A minibinder for the mini-circle protein

The target was the mini-circle protein, or possibly one domain of it, with this sequence: MNGVTWTSPFPTEPPALPITDGPITGDERPILVGMLARQRSCLLDVCAGLTPAQLAERALPPSTLSLLGLVRHLAKVERIWLRQRVAGEDVAPLYGGPGSDSDFDDADPTAAERDVAVFVAELPLADAALARVPLDHEIDFRGRAMSVRAVLLHMHTEYARHLGHADMLRERIDGVTGR

Its site combined an extended segment near the amino terminus, where a binder strand could pair, with a largely nonpolar helix face bordered by charged residues.

The starting design was a 75-residue minibinder: SKPPRMRIYNGSEIDEDGNERQVVLIIRANDDDGEIDDDTEVTVTIFTFNKNVEIIDEEIFKAKIGSKELKELLN

Computed backbone of the complex, before any changes:
């Protein structure tokens, strides 16, 4: 692995993660980007210490939600919104793309490490895509103009709602409560 | 609190064409014991991704946490 500098998205081992809360004052872009980064780290934190079987457990029946499904879903959301819609990149959709339930329905403990790795690898690419586009840039969403700043707010809504789900799933799996 | 049974690292490398690609390293403890020490056997999985996050290589091996080979990999 010549030339690889490692970081960890979990705060438990060297090298220390470059996880920051981000600024809560100053310019809009650093605030929005930093808050998104915080949400991503919260998702990985709620998954920390669990086995592949625990990650894939549908711990809130009759729901098909699992922590692994949420990881798959949010990787898909990152690609759809930031790489495809905001940046216009020609990349294949994850897990069947928009409207597909494959992210949850096909979550499989034998692929848990791969699915987590996909999410982790997507993040720097999503960040690079977002960095190339101004916040005032508009995309077409369902026939309406939508600014990149509104996309970032939507991303925060996605993470916040799903982290609520994740906290309940984690508590059911091993009793650990969320932040 | 106990250290996590699965640890994840990500990094990047430069390929032969000068393009950056993502590498994700996963270290998972192989036993069910809650205690993790230098003698704990782990499974190390290394995924290499192209810019589209398509897997272009996967390497899997076993090591002890305290082994020289794992320490050198992380260094």
């Amino acid at each position: 692995m010549n030339g690889v500098t490692w970081t960890s998205p979990f705060p438990t081992e060297p090298p220390a993660l470059p996880i920051t809360d981000g600024p809560i004052t100053g310019d809009e872009r650093p605030i929005l980007v930093g808050m998104l980064a915080r949400q991503r780290s919260c998702l990985l934190d709620v998954c920390a210490g669990l086995t592949p079987a625990q990650l894939a457990e549908r711990a809130l029946p009759p729901s098909t939600l699992s922590l692994l499904g949420l990881v798959r879903h949010l990787a898909k959301v990152e690609r759809i919104w930031l790489r495809q819609r905001v940046a216009g990149e020609d990349v294949a959709p994850l897990y069947g793309g928009p409207g597909s339930d494959s992210d949850f329905d096909d979550a499989d403990p034998t692929a848990a490490e791969r699915d987590v790795a996909v999410f982790v690898a997507e993040l720097p690419l999503a960040d690079a895509a977002l960095a190339r586009v101004p916040l005032d840039h508009e995309i077409d969403f369902r026939g309406r103009a939508m600014s990149v700043r509104a996309v970032l707010l939507h991303m925060h809504t996605e993470y916040a709602r799903h982290l609520g789900h994740a906290d309940m799933l984690r508590e059911r799996i091993d009793g650990v409560t969320g932040r | 609190s106990k250290p996590p049974r699965m640890r994840i690292y990500n990094g990047s490398e430069i390929d032969e064409d000068g393009n950056e690609r993502q590498v994700v390293l996963i270290i998972r403890a192989n036993d069910d014991d809650g205690e993790i020490d230098d003698d704990t056997e782990v499974t190390v999985t290394i995924f290499t991704f192209n810019k589209n996050v398509e897997i272009i290589d996967e390497e899997i091996f076993k090591a002890k946490i305290g082994s020289k080979e794992l320490k050198e990999l992380l260094n």

All structures and outcomes were computed, and none was confirmed by experiment. Each step made replacements in the best binder so far, called the template.

Carrying Phe47 to Tyr and Phe49 to Tyr, the binder was predicted to bind worse than the template. Tyr49 still lay against target Ala117, Val118 and Ala121, but target Glu113 lost both its contact with binder residue 47 and its hydrogen bond to binder Thr45. The added hydroxyls may have been costly to bury against the helix.

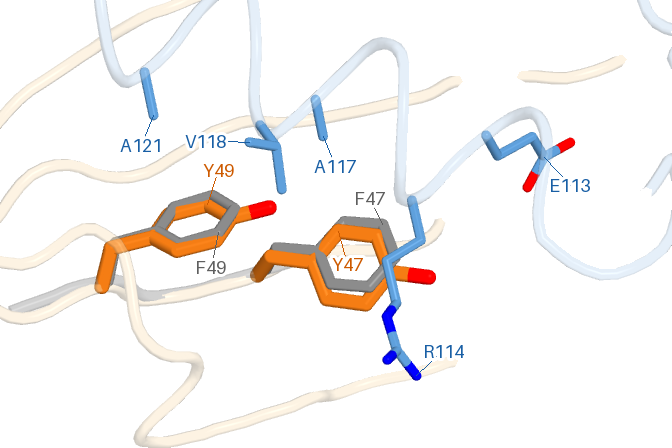
Binder Phe47 to Tyr and Phe49 to Tyr, with old side chains gray, new ones orange, and target Glu113, Arg114, Ala117, Val118 and Ala121 blue. The close-ups each come from a single predicted structure, whose polar contacts are dashed; the text follows the consensus of the predictions, so the two can differ.

Under Arg5 to Tyr, predicted binding was essentially unaffected, and the template stood. The loop arginine had no steady partner, and the tyrosine only grazed target Glu13. Contacts shifted elsewhere without net benefit.

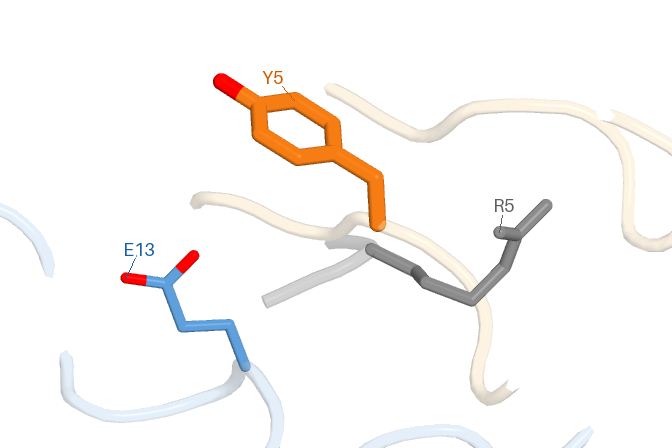
Binder Arg5 to Tyr near target Glu13, with the old binder superimposed on the new pose.

In this model, Phe49 to Tyr with Lys51 to Met appeared to leave the binder worse at binding. Met51 kept the backbone hydrogen bond to target Arg83 and reached target Leu125, while Tyr49 kept its neighbors. However, binder Ile8 parted from target Phe10, and binder Gln22 from target Ala121, perhaps outweighing the gain.

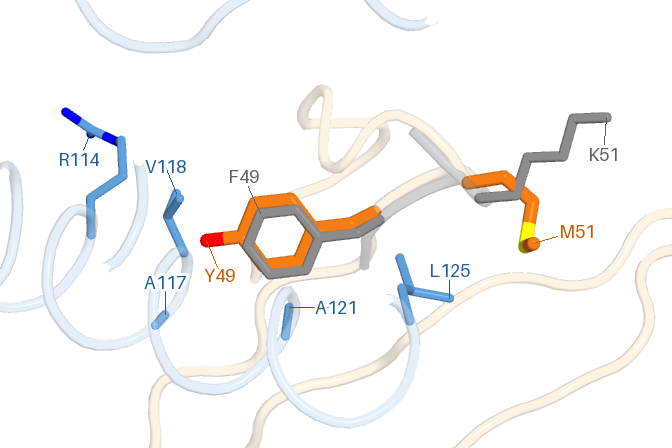
Binder Phe49 to Tyr and Lys51 to Met beside target Ala117, Val118, Ala121 and Leu125.

For Phe49 to Tyr with Leu74 to Arg, the finding was that predicted binding deteriorated sharply. Leu74, in the binder's helix, had only brushed target Trp6. The new complex could not be placed reliably, so contacts offered no explanation.

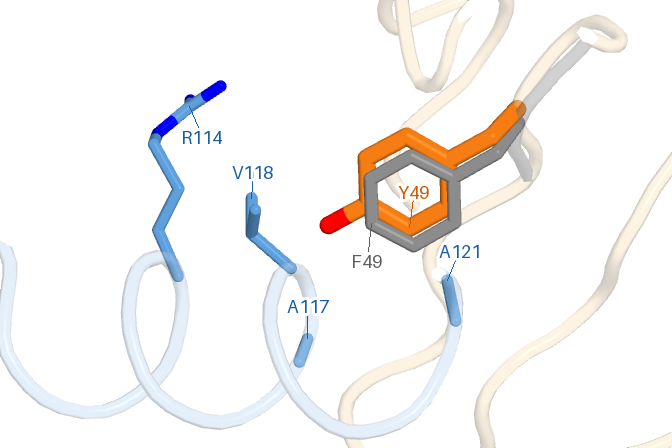
Binder Phe49 to Tyr with target Arg114, Ala117, Val118 and Ala121.

When Asn10 to Arg was introduced, the modelled complex was tighter. On the binder's first strand, arginine preserved the backbone hydrogen bonds to target Thr7 and the packing against target Val120. It added contact with target Pro124 and a hydrogen bond to the Val120 backbone. Its length probably let one residue engage both the target's strand and its helix. This design became the template.

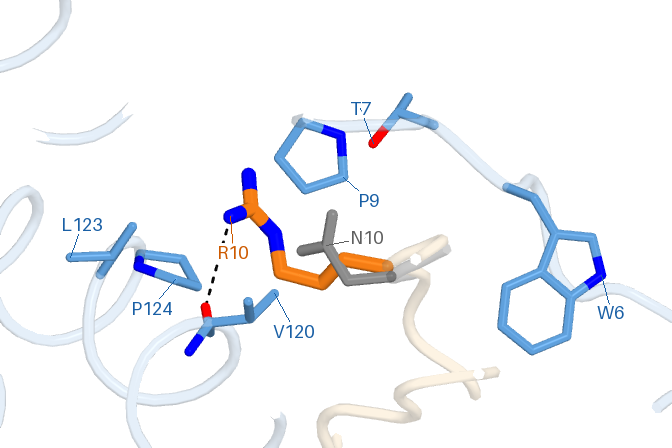
Binder Asn10 to Arg among target Thr7, Val120 and Pro124.

Once Val23 to Tyr was introduced, the design became a weaker binder in the prediction. This second-strand position already touched target Met1 and Trp6, and the ring added target Val4. Despite other gains, binder Leu73 left target Met1 and binder Lys51 lost its bond to target Arg83, suggesting that the bulk disturbed the fit.

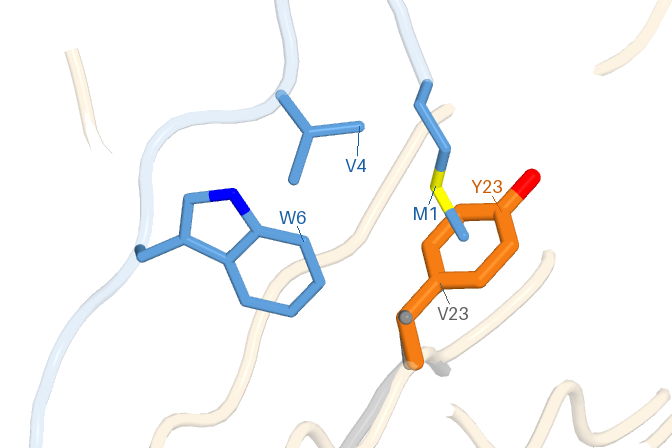
Binder Val23 to Tyr beside target Met1, Val4 and Trp6.

Carrying Met6 to Thr and Gln22 to Ile, the binder was predicted to bind better than the template. Met6 had skimmed target Phe10, Leu50 and Leu55, whereas Thr6 found no steady partner. On the second strand, residue 22 exchanged target Pro124 for Ala121 and Leu125, plausible partners for a nonpolar side chain. Neither replacement was tested alone, and both were kept.

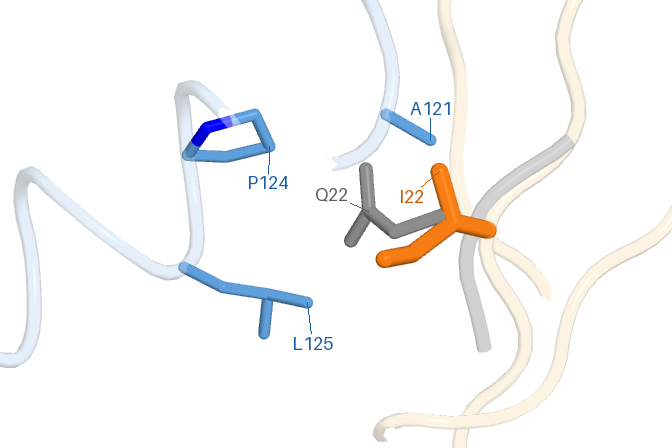
Binder Gln22 to Ile beside target Ala121, Pro124 and Leu125.

Under Arg7 to Gln and Glu13 to Lys, both on the binder's first strand, computed binding was better. Residue 7 traded a salt bridge with target Glu13 for packing against target Thr12, while Lys13 stayed against target Val4. Binder Thr6 gained a hydrogen bond to the backbone of target Gly49, and binder Ser12 paired its backbone with target Thr5. Longer strand pairing may have repaid the lost salt bridge. Both replacements entered the template.

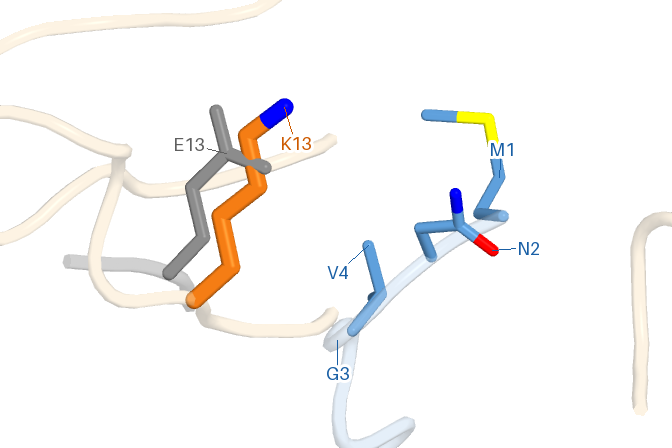
Binder Glu13 to Lys near target Met1 through Val4.

In this model, Val53 to Lys appeared to weaken binding. The fourth-strand valine had rested on target Val118, Ala121 and Glu122. Lysine abandoned them as the binder shifted, making a backbone hydrogen bond to target Arg83 and approaching target Arg132. Lost packing and repulsion between positive charges were likely causes.

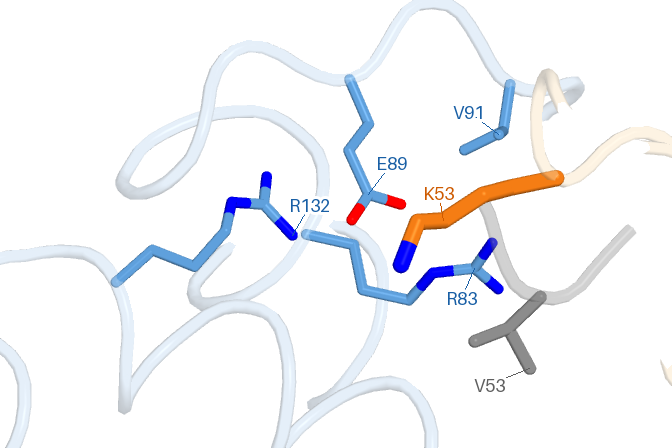
Binder Val53 to Lys near target Arg83 and Arg132, with the old binder superimposed on the new pose.

For Leu25 to Phe, the result was that predicted binding deteriorated. Both second-strand side chains met target Trp6, but other contacts disappeared, including that of binder Val23 with target Val4. The larger ring may have unsettled its surroundings.

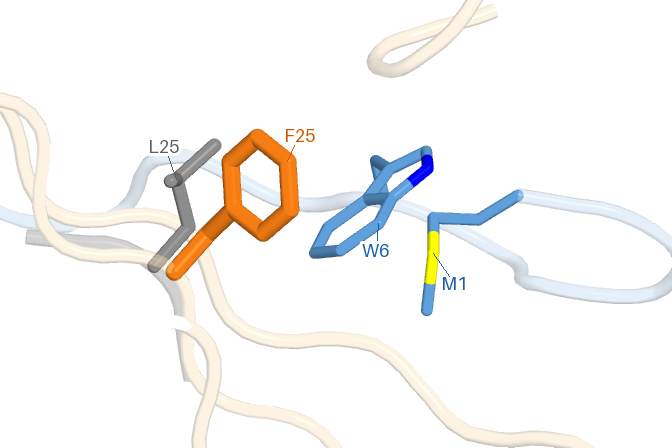
Binder Leu25 to Phe beside target Met1 and Trp6.

When Arg10 to Pro was introduced, the modelled complex was weaker. Proline retained target Thr7 and Phe10 as partners but lost Ser8, Val120 and Pro124. Its short ring and missing amide hydrogen probably cost it both the reach to the helix and part of the strand pairing.

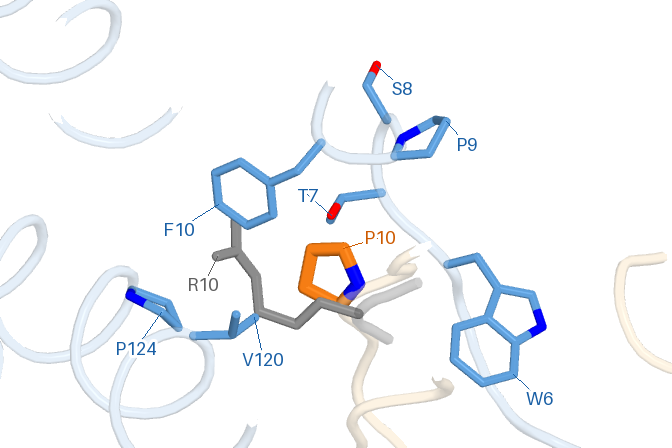
Binder Arg10 to Pro with target Thr7, Ser8, Phe10, Val120 and Pro124.

Once Ile46 to Leu and Phe49 to Asp were introduced on the third strand, the design was predicted to be a much weaker binder. Leu46 maintained contact with target Met1. Aspartate only grazed target Ala121, where phenylalanine had also covered Ala117 and Val118. A charge facing this nonpolar patch was the likelier cause, and a new salt bridge between binder Glu58 and target Arg114 did not compensate.

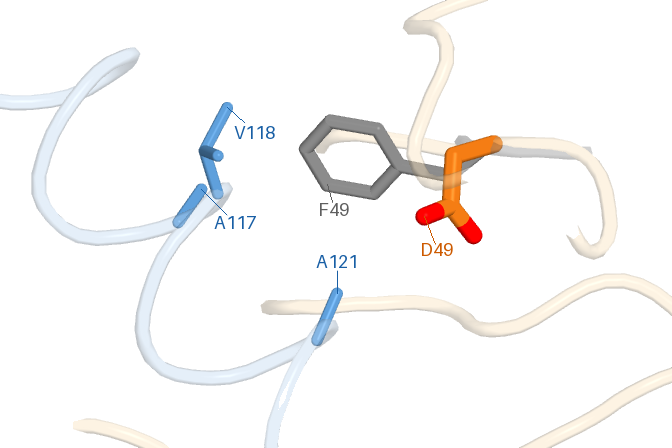
Binder Phe49 to Asp beside target Ala117, Val118 and Ala121.

Carrying Leu25 to Ile, the binder was expected to bind much like the template, which was retained. Isoleucine still met target Trp6. Binder Val23 again lost target Val4, so that loss alone probably did not explain the earlier result with phenylalanine.

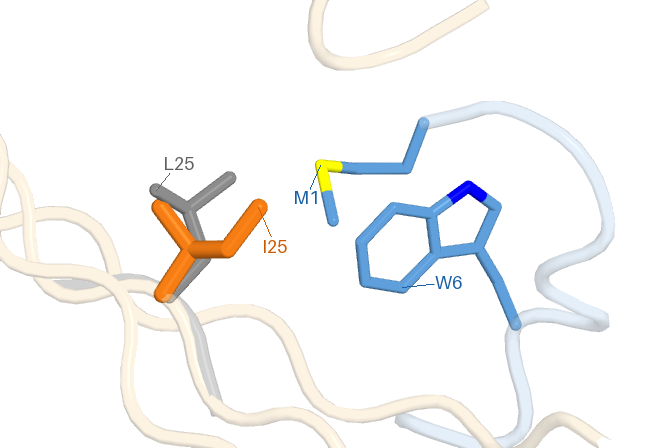
Binder Leu25 to Ile beside target Met1 and Trp6.

Under Gln7 to Tyr, computed binding was worse. The ring lay against target Pro15 instead of Thr12. Binder Pro4 lost target Thr12 and Glu13, and binder Thr6 lost its bond to target Gly49, suggesting that the start of the strand had loosened.

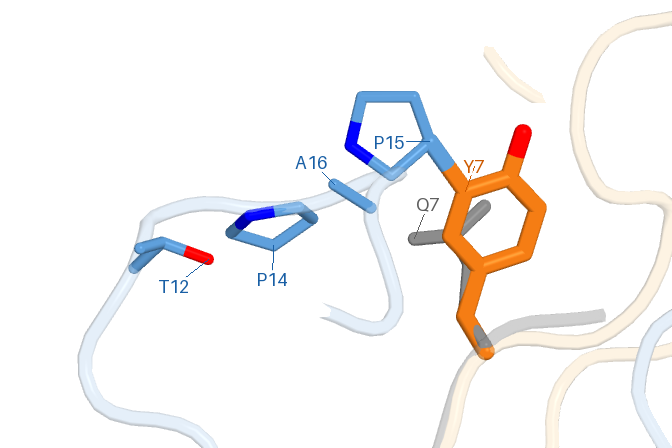
Binder Gln7 to Tyr near target Thr12 and Pro15.

In this model, Thr6 to Met with Arg10 to Ile appeared to leave a poorer binder. Methionine exchanged hydrogen bonds to target Thr12 and Gly49 for glancing contacts. Isoleucine still touched target Val120 and Pro124 but lacked the hydrogen bonds to Ser8 and Val120. Nonpolar contact seemingly could not replace these polar links, though each position's share was unresolved.

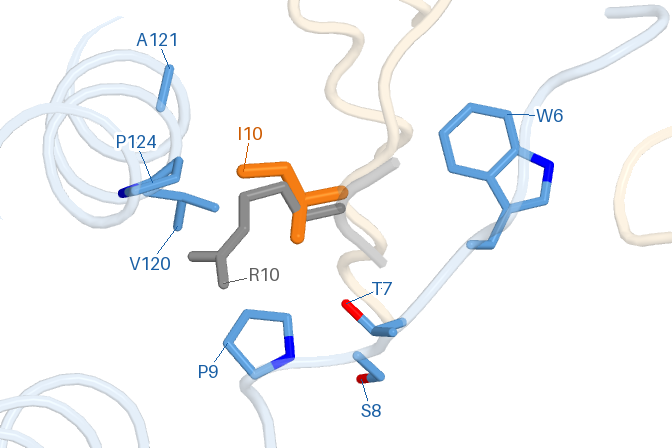
Binder Arg10 to Ile with target Thr7, Ser8, Val120 and Pro124.

For Arg10 to Ser with Phe47 to Trp, the upshot was that predicted binding declined. Tryptophan kept target Glu113, Arg114 and Ala117 as neighbors. Serine bonded to target Thr7 but no longer reached the helix, and binder Ser12 lost its pairing with target Thr5. This pointed toward the serine without clearing the tryptophan.

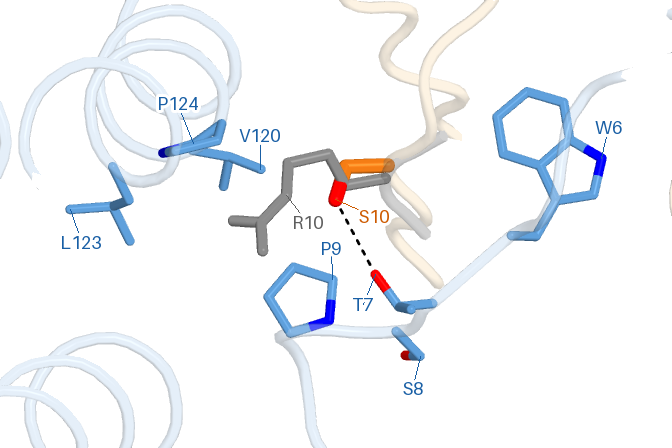
Binder Arg10 to Ser with target Thr7, Ser8, Val120 and Pro124.

When Ile8 to Glu and Arg28 to Lys were introduced, the modelled complex was weaker. The binder shifted, and residue 8 lost its backbone pairing with target Phe10 and its packing against Phe10 and Val120. Lys28 preserved the salt bridge to target Glu113 but not arginine's contacts with target Leu50 and Pro52. Glutamate probably suited the nonpolar surroundings poorly, although either replacement could have contributed.

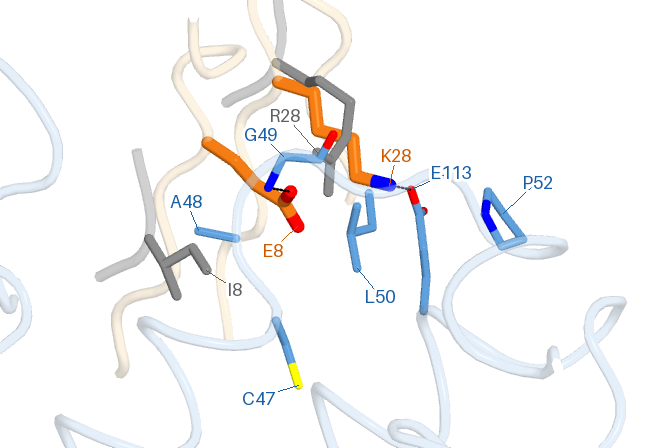
Binder Ile8 to Glu and Arg28 to Lys with target Leu50, Pro52 and Glu113, the old binder superimposed on the new pose.

The best design combined Met6 to Thr, Arg7 to Gln, Asn10 to Arg, Glu13 to Lys and Gln22 to Ile, and was predicted to bind far better than the start. Its sequence was: SKPPRTQIYRGSKIDEDGNERIVVLIIRANDDDGEIDDDTEVTVTIFTFNKNVEIIDEEIFKAKIGSKELKELLN

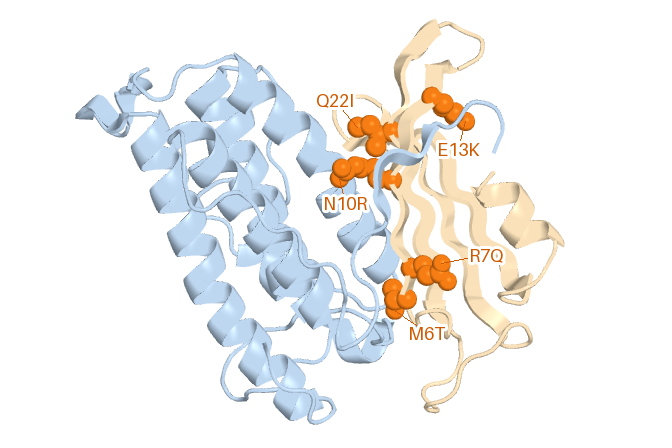
The final complex, with the target pale blue, the binder pale orange and the replaced side chains as orange spheres.

The predictions favored a binder whose first strand paired with the target's amino-terminal segment, with arginine at position 10 reaching across to target Val120 and Pro124. They also favored binder Thr6 with Ile22, and Gln7 with Lys13, each gained as a pair. Nonpolar binder residues Ile8, Ile22, Val24, Phe47, Phe49 and Val53 covered the target helix, binder Arg28 paired with target Glu113, and either leucine or isoleucine at binder position 25 suited target Trp6. The changes to avoid in the binder were the aromatic rings tried at 7, 23 and 25, proline at 10 and lysine at 53. On the less direct evidence of paired replacements, the predictions also disfavored isoleucine or serine at 10, acidic residues at 8 and 49, and tyrosine at 49.